The target is a bacterial Thoeris anti-defense 2-like domain-containing protein, possibly just one domain of it. The binding site combines several strands with loops, one rich in glycine and another bearing charged side chains.

Target sequence: MTFEEILPEIKQGKKAIRQGWGGSELYIFEVQQPVEAGEAVTPYFLIRTKETPALSMFQPTVCDILADDWRLVD

The binder is an antibody Fv, with heavy and light chains each numbered sequentially.

Starting design: VH: QVQLQQSGPEDVKPGASVKISCKASGYSLSDSDDSFNWVKQSPGKGLEWLAHIFDGIVTFYNPSLKSRATLTVDKSSSTVYLELRSLTSEDSSVYYCARESKLDDIYVMDYWGQGTTVTVSS VL: DIVMTQTPSSLPVSLGDQASISCRSSQSLRSRRGYIRLEWYLQKPGQSPKLLIYKASNRASGVPDRFSGSGSGTDFTLKISRVEAEDLGIYYCFQDDKRPLTFGAGTKLELK

Predicted starting complex, target first:
């Protein structure tokens, strides 16, 4: 799938991955309604890995956006 | 004491399929974010990574398998499976399963099964 | 694919010798978070591989301190300060920074 095709699925709460990712990367997902100190925060992506900390911010590169090897995890 | 017990030897003909099992004991797959890998060892070629499954659902395959493999997990029996289809003589090898565990701050293949010999002969 | 080049392919030793095994990767093995994704495995005759070293230099549980790993970037070394009979077998370096995950071709540590 392209990023354009998979993005609606991610926005519905599904996890996604690129087939060509490295050994430590597992999937990305969206945090849909983040809150800090009672204030709404805009949504963002996290990536889960096999390293500590397990979760970090994911900011798609141009290569990620133009890739066609995206797939759903669940 | 985590142990991985693999299924017994397989003798098959070219074009057949085989499904190798890897049963985990001393540990429950239903309770964790577990990672398992399959590793092939053919005569004279050393070790080749084949596939990885995380949390029973996230799968990665070596392109060398040419989409002929499927990983699955039965969490109720704590068993990981590797199915190989359309076998050729090049698939004759020992196949290992390996479980990842967390050491300090990363996951590594710390537990290995005893290996399963697959022989493909005409 | 990351190519892992091990040297030598065979290393004849006497018991009590120091042994040194080299592994070179075609690319850096540093992950997004800065970890070195390099491991060493020992496969004794008739056995499954066993983890010796992770993160290039950290000994796995139960591994004697005569084993030491070093290196960063693309050049890595495993040293055995005093070879014992139980150390004989085939040593593999392994990377899990980039898929497909890859092993070196192995180094056979054997008696002269």
């Amino acid at each position: 799938m392209t990023f354009e095709e998979i993005l609606p699925e991610i926005k519905q709460g599904k996890k996604a991955i690129r087939q060509g990712w490295g050994g430590s990367e597992l999937y990305i997902f969206e945090v849909q309604q983040p809150v800090e100190a009672g204030e709404a925060v805009t949504p963002y992506f996290l990536i889960r890995t096999k390293e500590t900390p397990a979760l970090s911010m994911f900011q798609p590169t141009v290569c990620d956006i133009l890739a066609d090897d995206w797939r759903l995890v669940d | 004491q985590v142990q991985l017990q693999q299924s017994g030897p397989e003798d098959v003909k070219p074009g057949a399929s085989v499904k190798i099992s890897c049963k985990a004991s001393g540990y429950s797959l239903s309770d964790s974010d577990d990672s398992f890998n399959w590793v092939k060892q053919s005569p004279g070629k050393g070790l080749e990574w084949l596939a990885h499954i995380f949390d029973g659902i996230v799968t990665f395959y070596n392109p060398s398998l040419k989409s002929r493999a499927t990983l699955t997990v039965d969490k109720s029996s704590s068993t990981v499976y590797l199915e190989l289809r359309s076998l050729t003589s090049e698939d004759s090898s020992v196949y290992y399963c390996a479980r990842e565990s967390k050491l300090d701050d990363i996951y590594v293949m710390d537990y290995w099964g005893q290996g399963t010999t697959v022989t493909v002969s005409s | 694919d990351i190519v892992m080049t091990q040297t030598p392919s065979s290393l004849p030793v006497s018991l009590g010798d120091q042994a040194s095994i080299s592994c070179r990767s075609s690319q850096s093995l540093r992950s997004r978070r800065g970890y070195i994704r390099l491991e060493w495995y020992l496969q004794k005759p008739g056995q499954s591989p066993k983890l010796l070293i992770y993160k290039a230099s950290n000994r796995a549980s139960g591994v004697p301190d005569r084993f030491s790993g070093s290196g960063s970037g693309t050049d890595f070394t495993l040293k055995i300060s005093r070879v014992e009979a139980e150390d004989l077998g085939i040593y593999y370096c392994f990377q899990d920074d980039k898929r497909p995950l890859t092993f070196g071709a192995g180094t056979k540590l054997e008696l002269k």

All structures here are predicted, and every binding outcome is computed from them rather than measured. Binder residues are labelled heavy or light, and each trial mutates the parent, the best design so far.

At the start, heavy CDR-H2 covers target I17, L26, Y27 and V73, while heavy D33 and E100 pair with target R48 and K50. CDR-H3 and CDR-L1 meet the target's K50–A54 loop, and CDR-L3 faces its glycine-rich G20–E25 loop.

## Trial 1: CDR-H3

Is heavy D105G + D110E favourable or unfavourable for binding?

Result: Favourable, by prediction, and this design becomes the parent. Heavy G105 keeps the backbone-to-backbone hydrogen bond that aspartate made with target T52, although another hydrogen bond to T52 goes. Glycine may help by adding flexibility or removing negative charge near target E51. Heavy 110 has no lasting target contact in either form, and neither mutation can be credited alone.

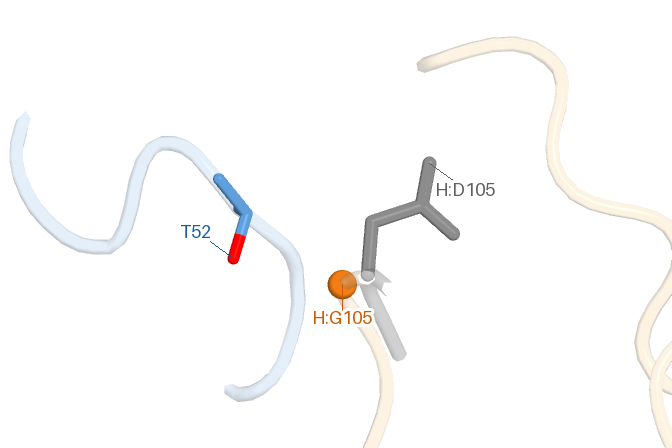
Heavy D105G beside target T52, with the old side chain gray, the new one orange and target residues blue. Each close-up shows one of several predicted models, with close polar atoms joined by dashes; the discussion ignores those that don't recur across predictions.

## Trial 2: CDR-H2 and CDR-L3

Does heavy T59L + light K98N hold the target more firmly than the parent does?

Result: No, less firmly in the model, so the parent stays. Heavy L59 keeps the backbone hydrogen bond to target R71 and adds contact with L26 and V73. However, heavy V58 loses target V73 and heavy F60 loses target I17, so leucine may simply displace its neighbours. Light 98 only grazes target G22 and G23 as either residue.

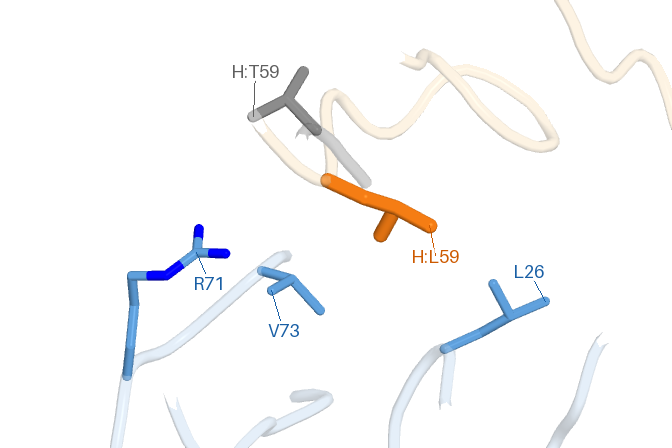
Heavy T59L with target L26, R71 and V73.

## Trial 3: CDR-H1 and CDR-L1

What does heavy D33N + light S31K do to affinity?

Result: It sharply reduces predicted affinity, and the parent is kept. In the parent, heavy D33 forms a salt bridge with target R48, and light S31 hydrogen-bonds to target E51. Asparagine lacks the charge for that bridge, and lysine may be too long for serine's place. The mutant cannot be placed reliably on the target, so both explanations remain inferences.

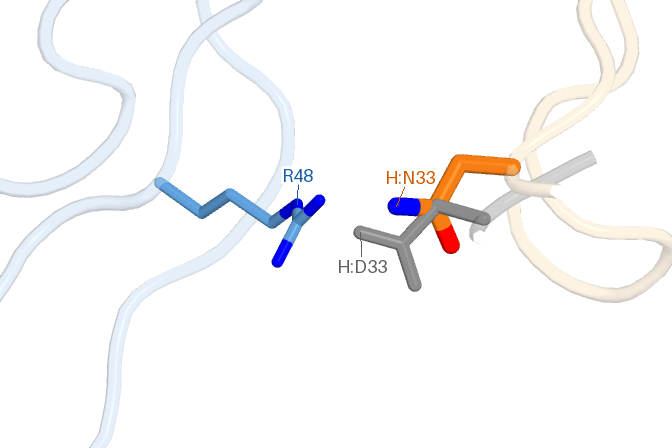
Heavy D33N with target R48.

## Trial 4: CDR-L3

Does light D97F + R99S favour or disfavour binding?

Result: It strongly favours predicted binding, and both mutations carry forward. Light D97 sat near the like charge of target E51, whereas F97 rests against target S24 and pairs with its backbone. Light R99 bonded to the backbone of target W21, G22, G23 and E25, while the smaller S99 lies against G20 and bonds backbone to backbone with it.

Heavy H52 also gains hydrogen bonds to target G22 and K50, and heavy F60 reaches target W21. Removing a repulsion and a long side chain together plausibly lets the target's loop settle between the two chains.

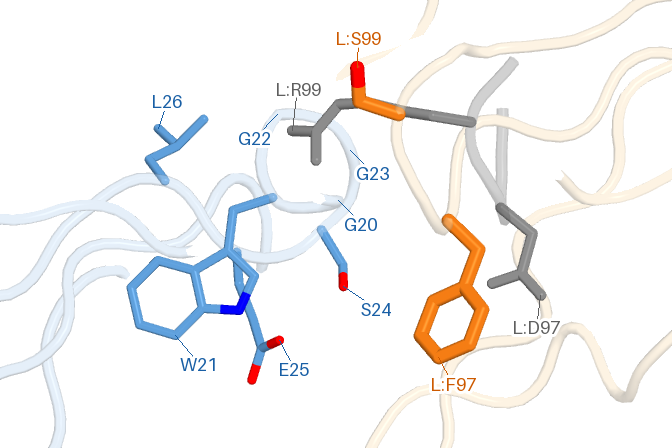
Light R99S and D97F with the target loop from G20 to L26.

## Trial 5: CDR-H1 and CDR-L1

Is the target bound more firmly with heavy S35T + light R30V?

Result: No, about as firmly in the prediction, and the parent remains. Heavy 35 just brushes target K50 as serine or threonine, and light 30 makes no persistent contact as arginine or valine. Some packing shifts nearby, but both positions seem peripheral enough to accept these changes.

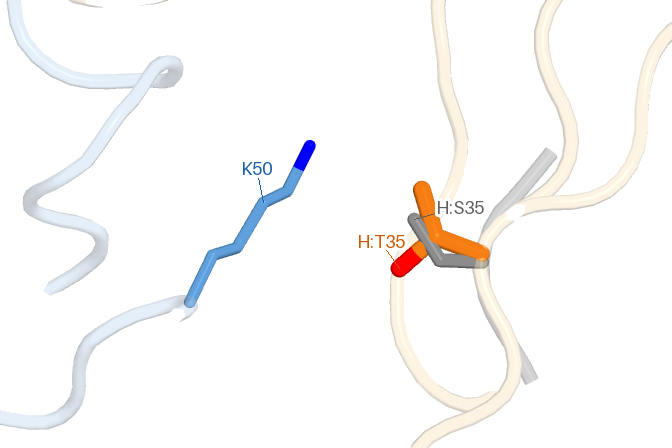
Heavy S35T near target K50.

## Trial 6: CDR-H2

How does heavy F54Q + F60H affect affinity?

Result: It lowers computed affinity, so neither mutation is kept. Heavy F54 lay against target L26, R48 and K50, but glutamine retains only L26. Heavy H60 adds a hydrogen bond to the target L26 backbone but loses W21, and heavy H52 loses its bonds to target G22 and K50. Polar replacements probably cover this largely nonpolar patch less well than phenylalanine does.

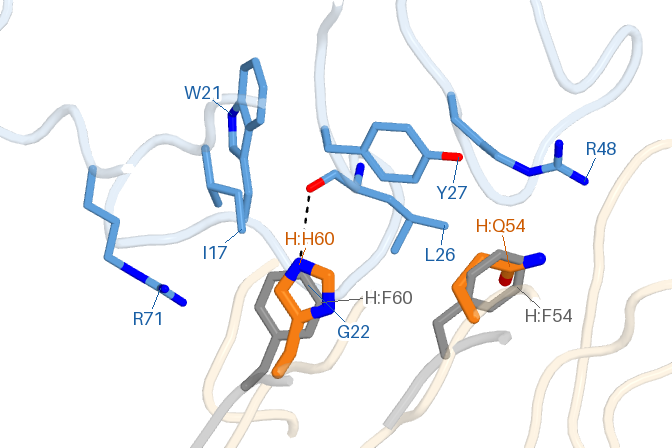
Heavy F60H and F54Q with target I17, W21, G22, L26, Y27, R48 and R71.

## Trial 7: CDR-H2 and CDR-H3

Is heavy F54W + Y107E favourable for binding?

Result: Unfavourable, as modelled, and the parent stands. Heavy W54 keeps phenylalanine's contacts and adds target Y27. Heavy E107 still touches target K50 but forms no salt bridge with it, and loses tyrosine's backbone bond to that residue. The heavy D33 bridge to target R48 also disappears. Either mutation could be disturbing the fit around these basic residues.

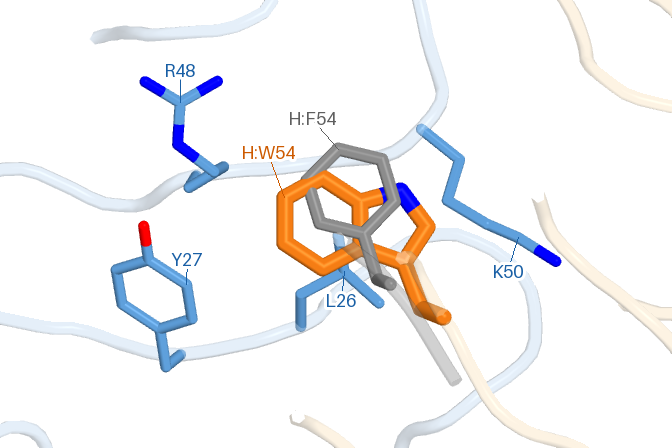
Heavy F54W with target L26, Y27, R48 and K50.

## Trial 8: CDR-H1 and CDR-L3

Does heavy S35Y + light L101F tighten the hold on the target?

Result: No, the predicted hold loosens, and the parent is retained. Both rings turn glancing contacts into fuller ones, heavy Y35 with target K50 and light F101 with target G22 and G23. Meanwhile, heavy H52 loses its bond to target G22, and heavy F60 loses target L26. The added bulk may push existing partners apart.

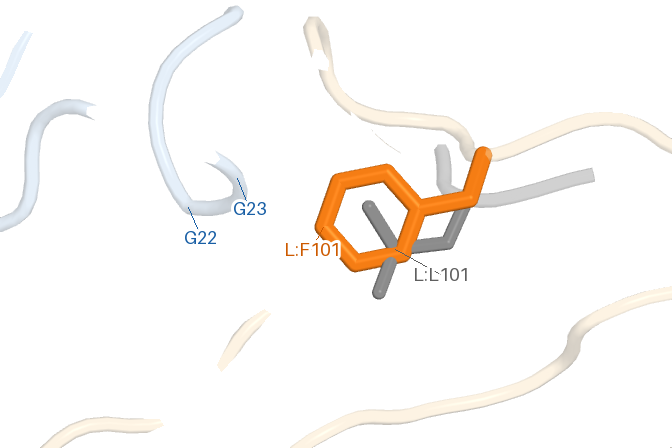
Light L101F with target G22 and G23.

## Trial 9: CDR-H3 and CDR-L3

What happens to affinity with heavy G105D + light S99R?

Result: Predicted affinity falls steeply, so the parent stays. Both mutations restore starting residues. Heavy D105 keeps its bonds to target T52 and adds packing there. Light R99 trades serine's hold on target G20 for bonds to the backbone of W21, G22, G23 and E25. Heavy H52 loses its bonds to target G22 and K50, and heavy F60 loses target W21. This reverses gains from trial 4 despite light F97 remaining, which suggests that arginine obstructs the closer fit, though aspartate may share the cost.

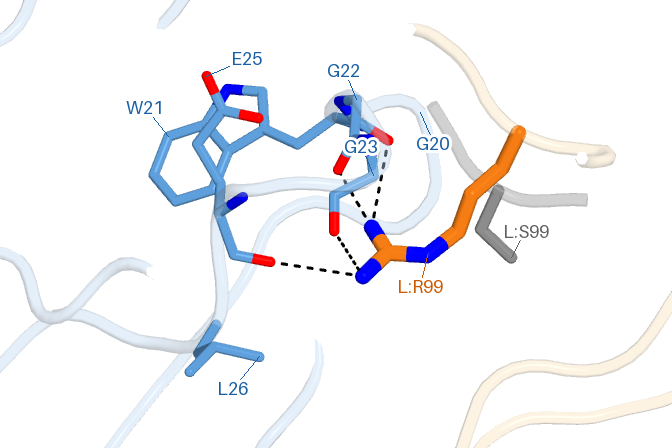
Light S99R with target G20, W21, G22, G23, E25 and L26.

## Trial 10: CDR-H1 and CDR-L1

Is heavy S35T + light R32S favourable or unfavourable?

Result: Favourable for predicted binding, making this the new parent. Heavy 35 still only skims target K50. Light R32 had marginal contact with target E25 and Q59, and serine has no lasting contact, while light S99 now also touches target G22. Since heavy S35T was part of a neutral pair in trial 5, trimming the arginine is the likelier cause, but the contacts do not clearly explain the gain.

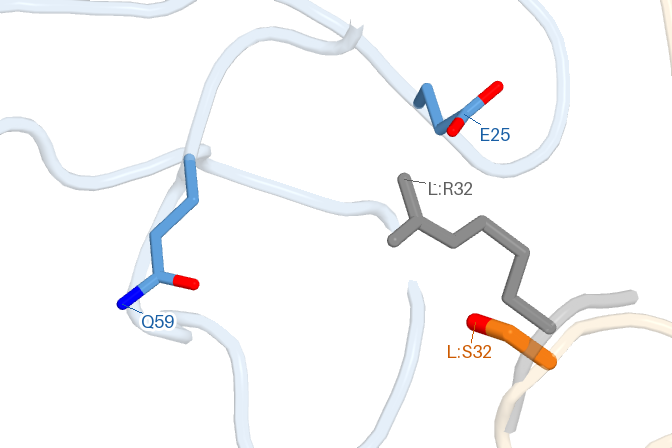
Light R32S with target E25 and Q59.

## Trial 11: CDR-H3 and CDR-L3

Does heavy E100L + light L101H bind the target more firmly?

Result: No, far less firmly by prediction, and the parent is unchanged. Leucine at heavy 100 gives up the salt bridge to target K50 and offers no stable contact in return. Light H101 gains a hydrogen bond to the target G22 backbone, but heavy H52 loses its own. The heavy D33 bridge to target R48 goes too, so lost charge pairing is a plausible cost.

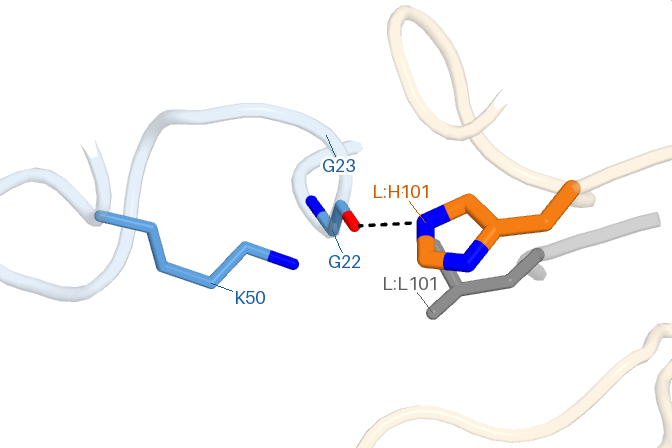
Light L101H with target G22, G23 and K50.

## Trial 12: CDR-H3 and CDR-L3

What does heavy K102T + light L101F do to affinity?

Result: It greatly reduces modelled affinity, and both mutations are dropped. Heavy K102 hydrogen-bonded to target T52, which the shorter threonine apparently cannot reach. Light F101 again presses against target G22 and G23, and heavy H52 again loses its bond to G22. That loss accompanies every ring tried at light 101, suggesting crowding, although each came with another mutation.

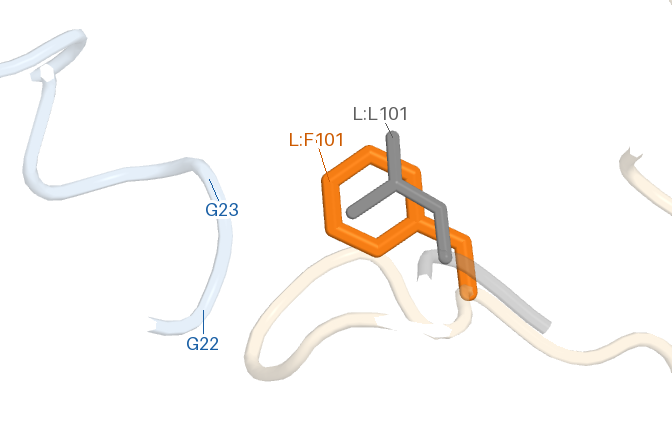
Light L101F beside target G22 and G23.

## Trial 13: CDR-H3 and CDR-L1

Does heavy K102F + light R37Y help or hinder binding?

Result: It hinders predicted binding, so the parent remains. Heavy F102 cannot make lysine's hydrogen bond to target T52 and only grazes K50 and T52. Light Y37 touches and hydrogen-bonds to target S24 and E51, but gives up arginine's salt bridge to E51 and its bond to the K50 backbone. Light R33 picks up a bridge to target E51, seemingly without making up for these losses.

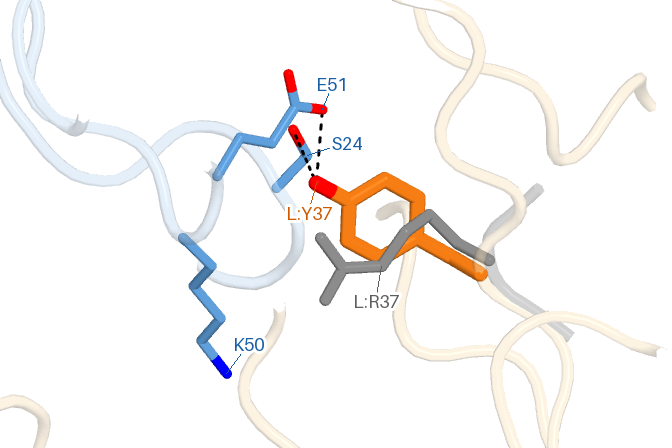
Light R37Y with target S24, K50 and E51.

## Trial 14: CDR-L3

Is the target held more firmly with light F97K + K98R?

Result: No, about equally in the model, and the parent is kept. Light K97 loses the ring's packing against target S24 but preserves the backbone bond. Light R98 exchanges a salt bridge with target E25 for contact with G20 and a bond to the Q19 backbone. The backbone at light 97 may matter more than the ring, unless the two mutations offset each other.

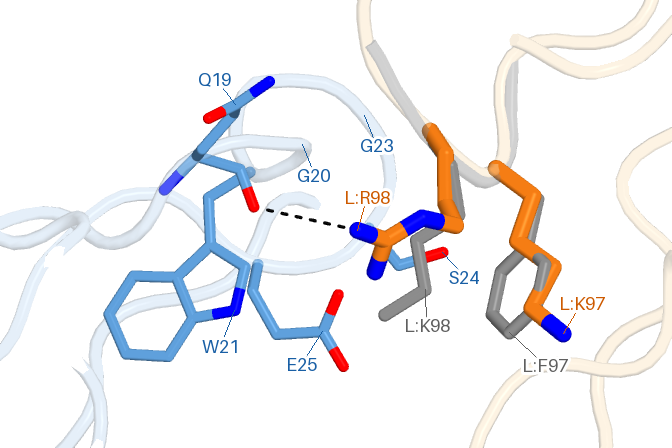
Light K98R and F97K with target Q19, G20, W21, G23, S24 and E25.

## Trial 15: CDR-L1 and CDR-L3

How does light Y35F + F97W change affinity?

Result: Predicted affinity drops sharply, and the parent stays. Light F35 still lies against target E51, but without the hydroxyl it cannot bond to the T52 backbone. Light W97 keeps its hold on target S24 and extends to E25, while light S99 loses its packing with target G20. The missing hydroxyl, the larger ring or both could be responsible.

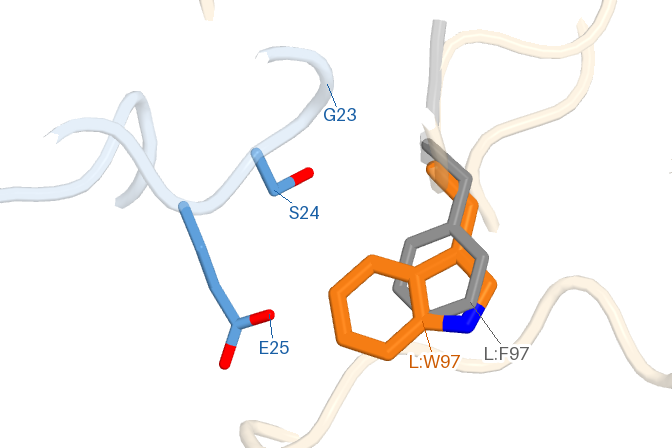
Light F97W with target G23, S24 and E25.

## The best design

The best design comes from trial 10 and carries heavy S35T + D105G + D110E and light R32S + D97F + R99S. It is predicted to bind far better than the start, with a confidently modelled interface.

Final design: VH: QVQLQQSGPEDVKPGASVKISCKASGYSLSDSDDTFNWVKQSPGKGLEWLAHIFDGIVTFYNPSLKSRATLTVDKSSSTVYLELRSLTSEDSSVYYCARESKLDGIYVMEYWGQGTTVTVSS VL: DIVMTQTPSSLPVSLGDQASISCRSSQSLRSSRGYIRLEWYLQKPGQSPKLLIYKASNRASGVPDRFSGSGSGTDFTLKISRVEAEDLGIYYCFQDFKSPLTFGAGTKLELK

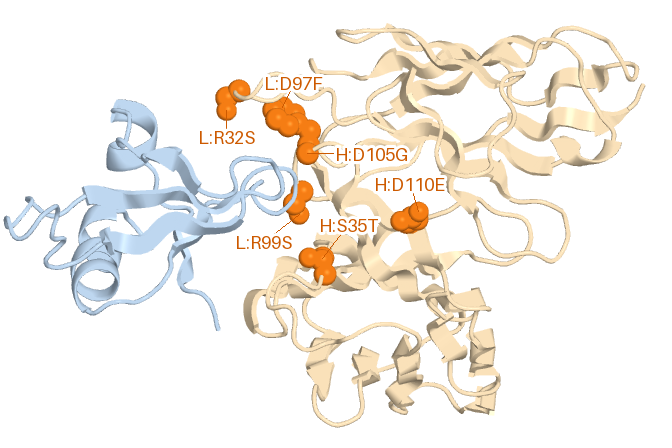
The whole final complex, with the target pale blue, the binder pale orange and side chains that differ from the start as orange spheres.

## What this target wants

Because mutations came in pairs, preferences at single positions are inferences. The predictions favour acids at heavy 33 and 100 opposite target R48 and K50, and arginine at light 37 opposite target E51. They favour phenylalanine at heavy 54 and 60, with heavy V58, over the patch formed by target I17, W21, L26, Y27 and V73.

Around target E51 and T52, the favoured arrangement has hydrogen-bond donors at light S31, light Y35 and heavy K102, with heavy G105 and Y107 pairing through their backbones. Along the glycine-rich loop, it has a small serine at light 99, a non-acidic residue such as phenylalanine or lysine at light 97, and room for heavy H52 to reach target G22. Serine also appears preferable to arginine at light 32.

The predictions argue against removing the charge pairs or those donors, restoring arginine at light 99, and adding bulk at heavy 59 or light 101. Large rings at heavy 35 and tryptophan at heavy 54 or light 97 also appear only in poorer designs. On this surface, the models favour a close backbone fit over new side-chain contacts that displace existing ones.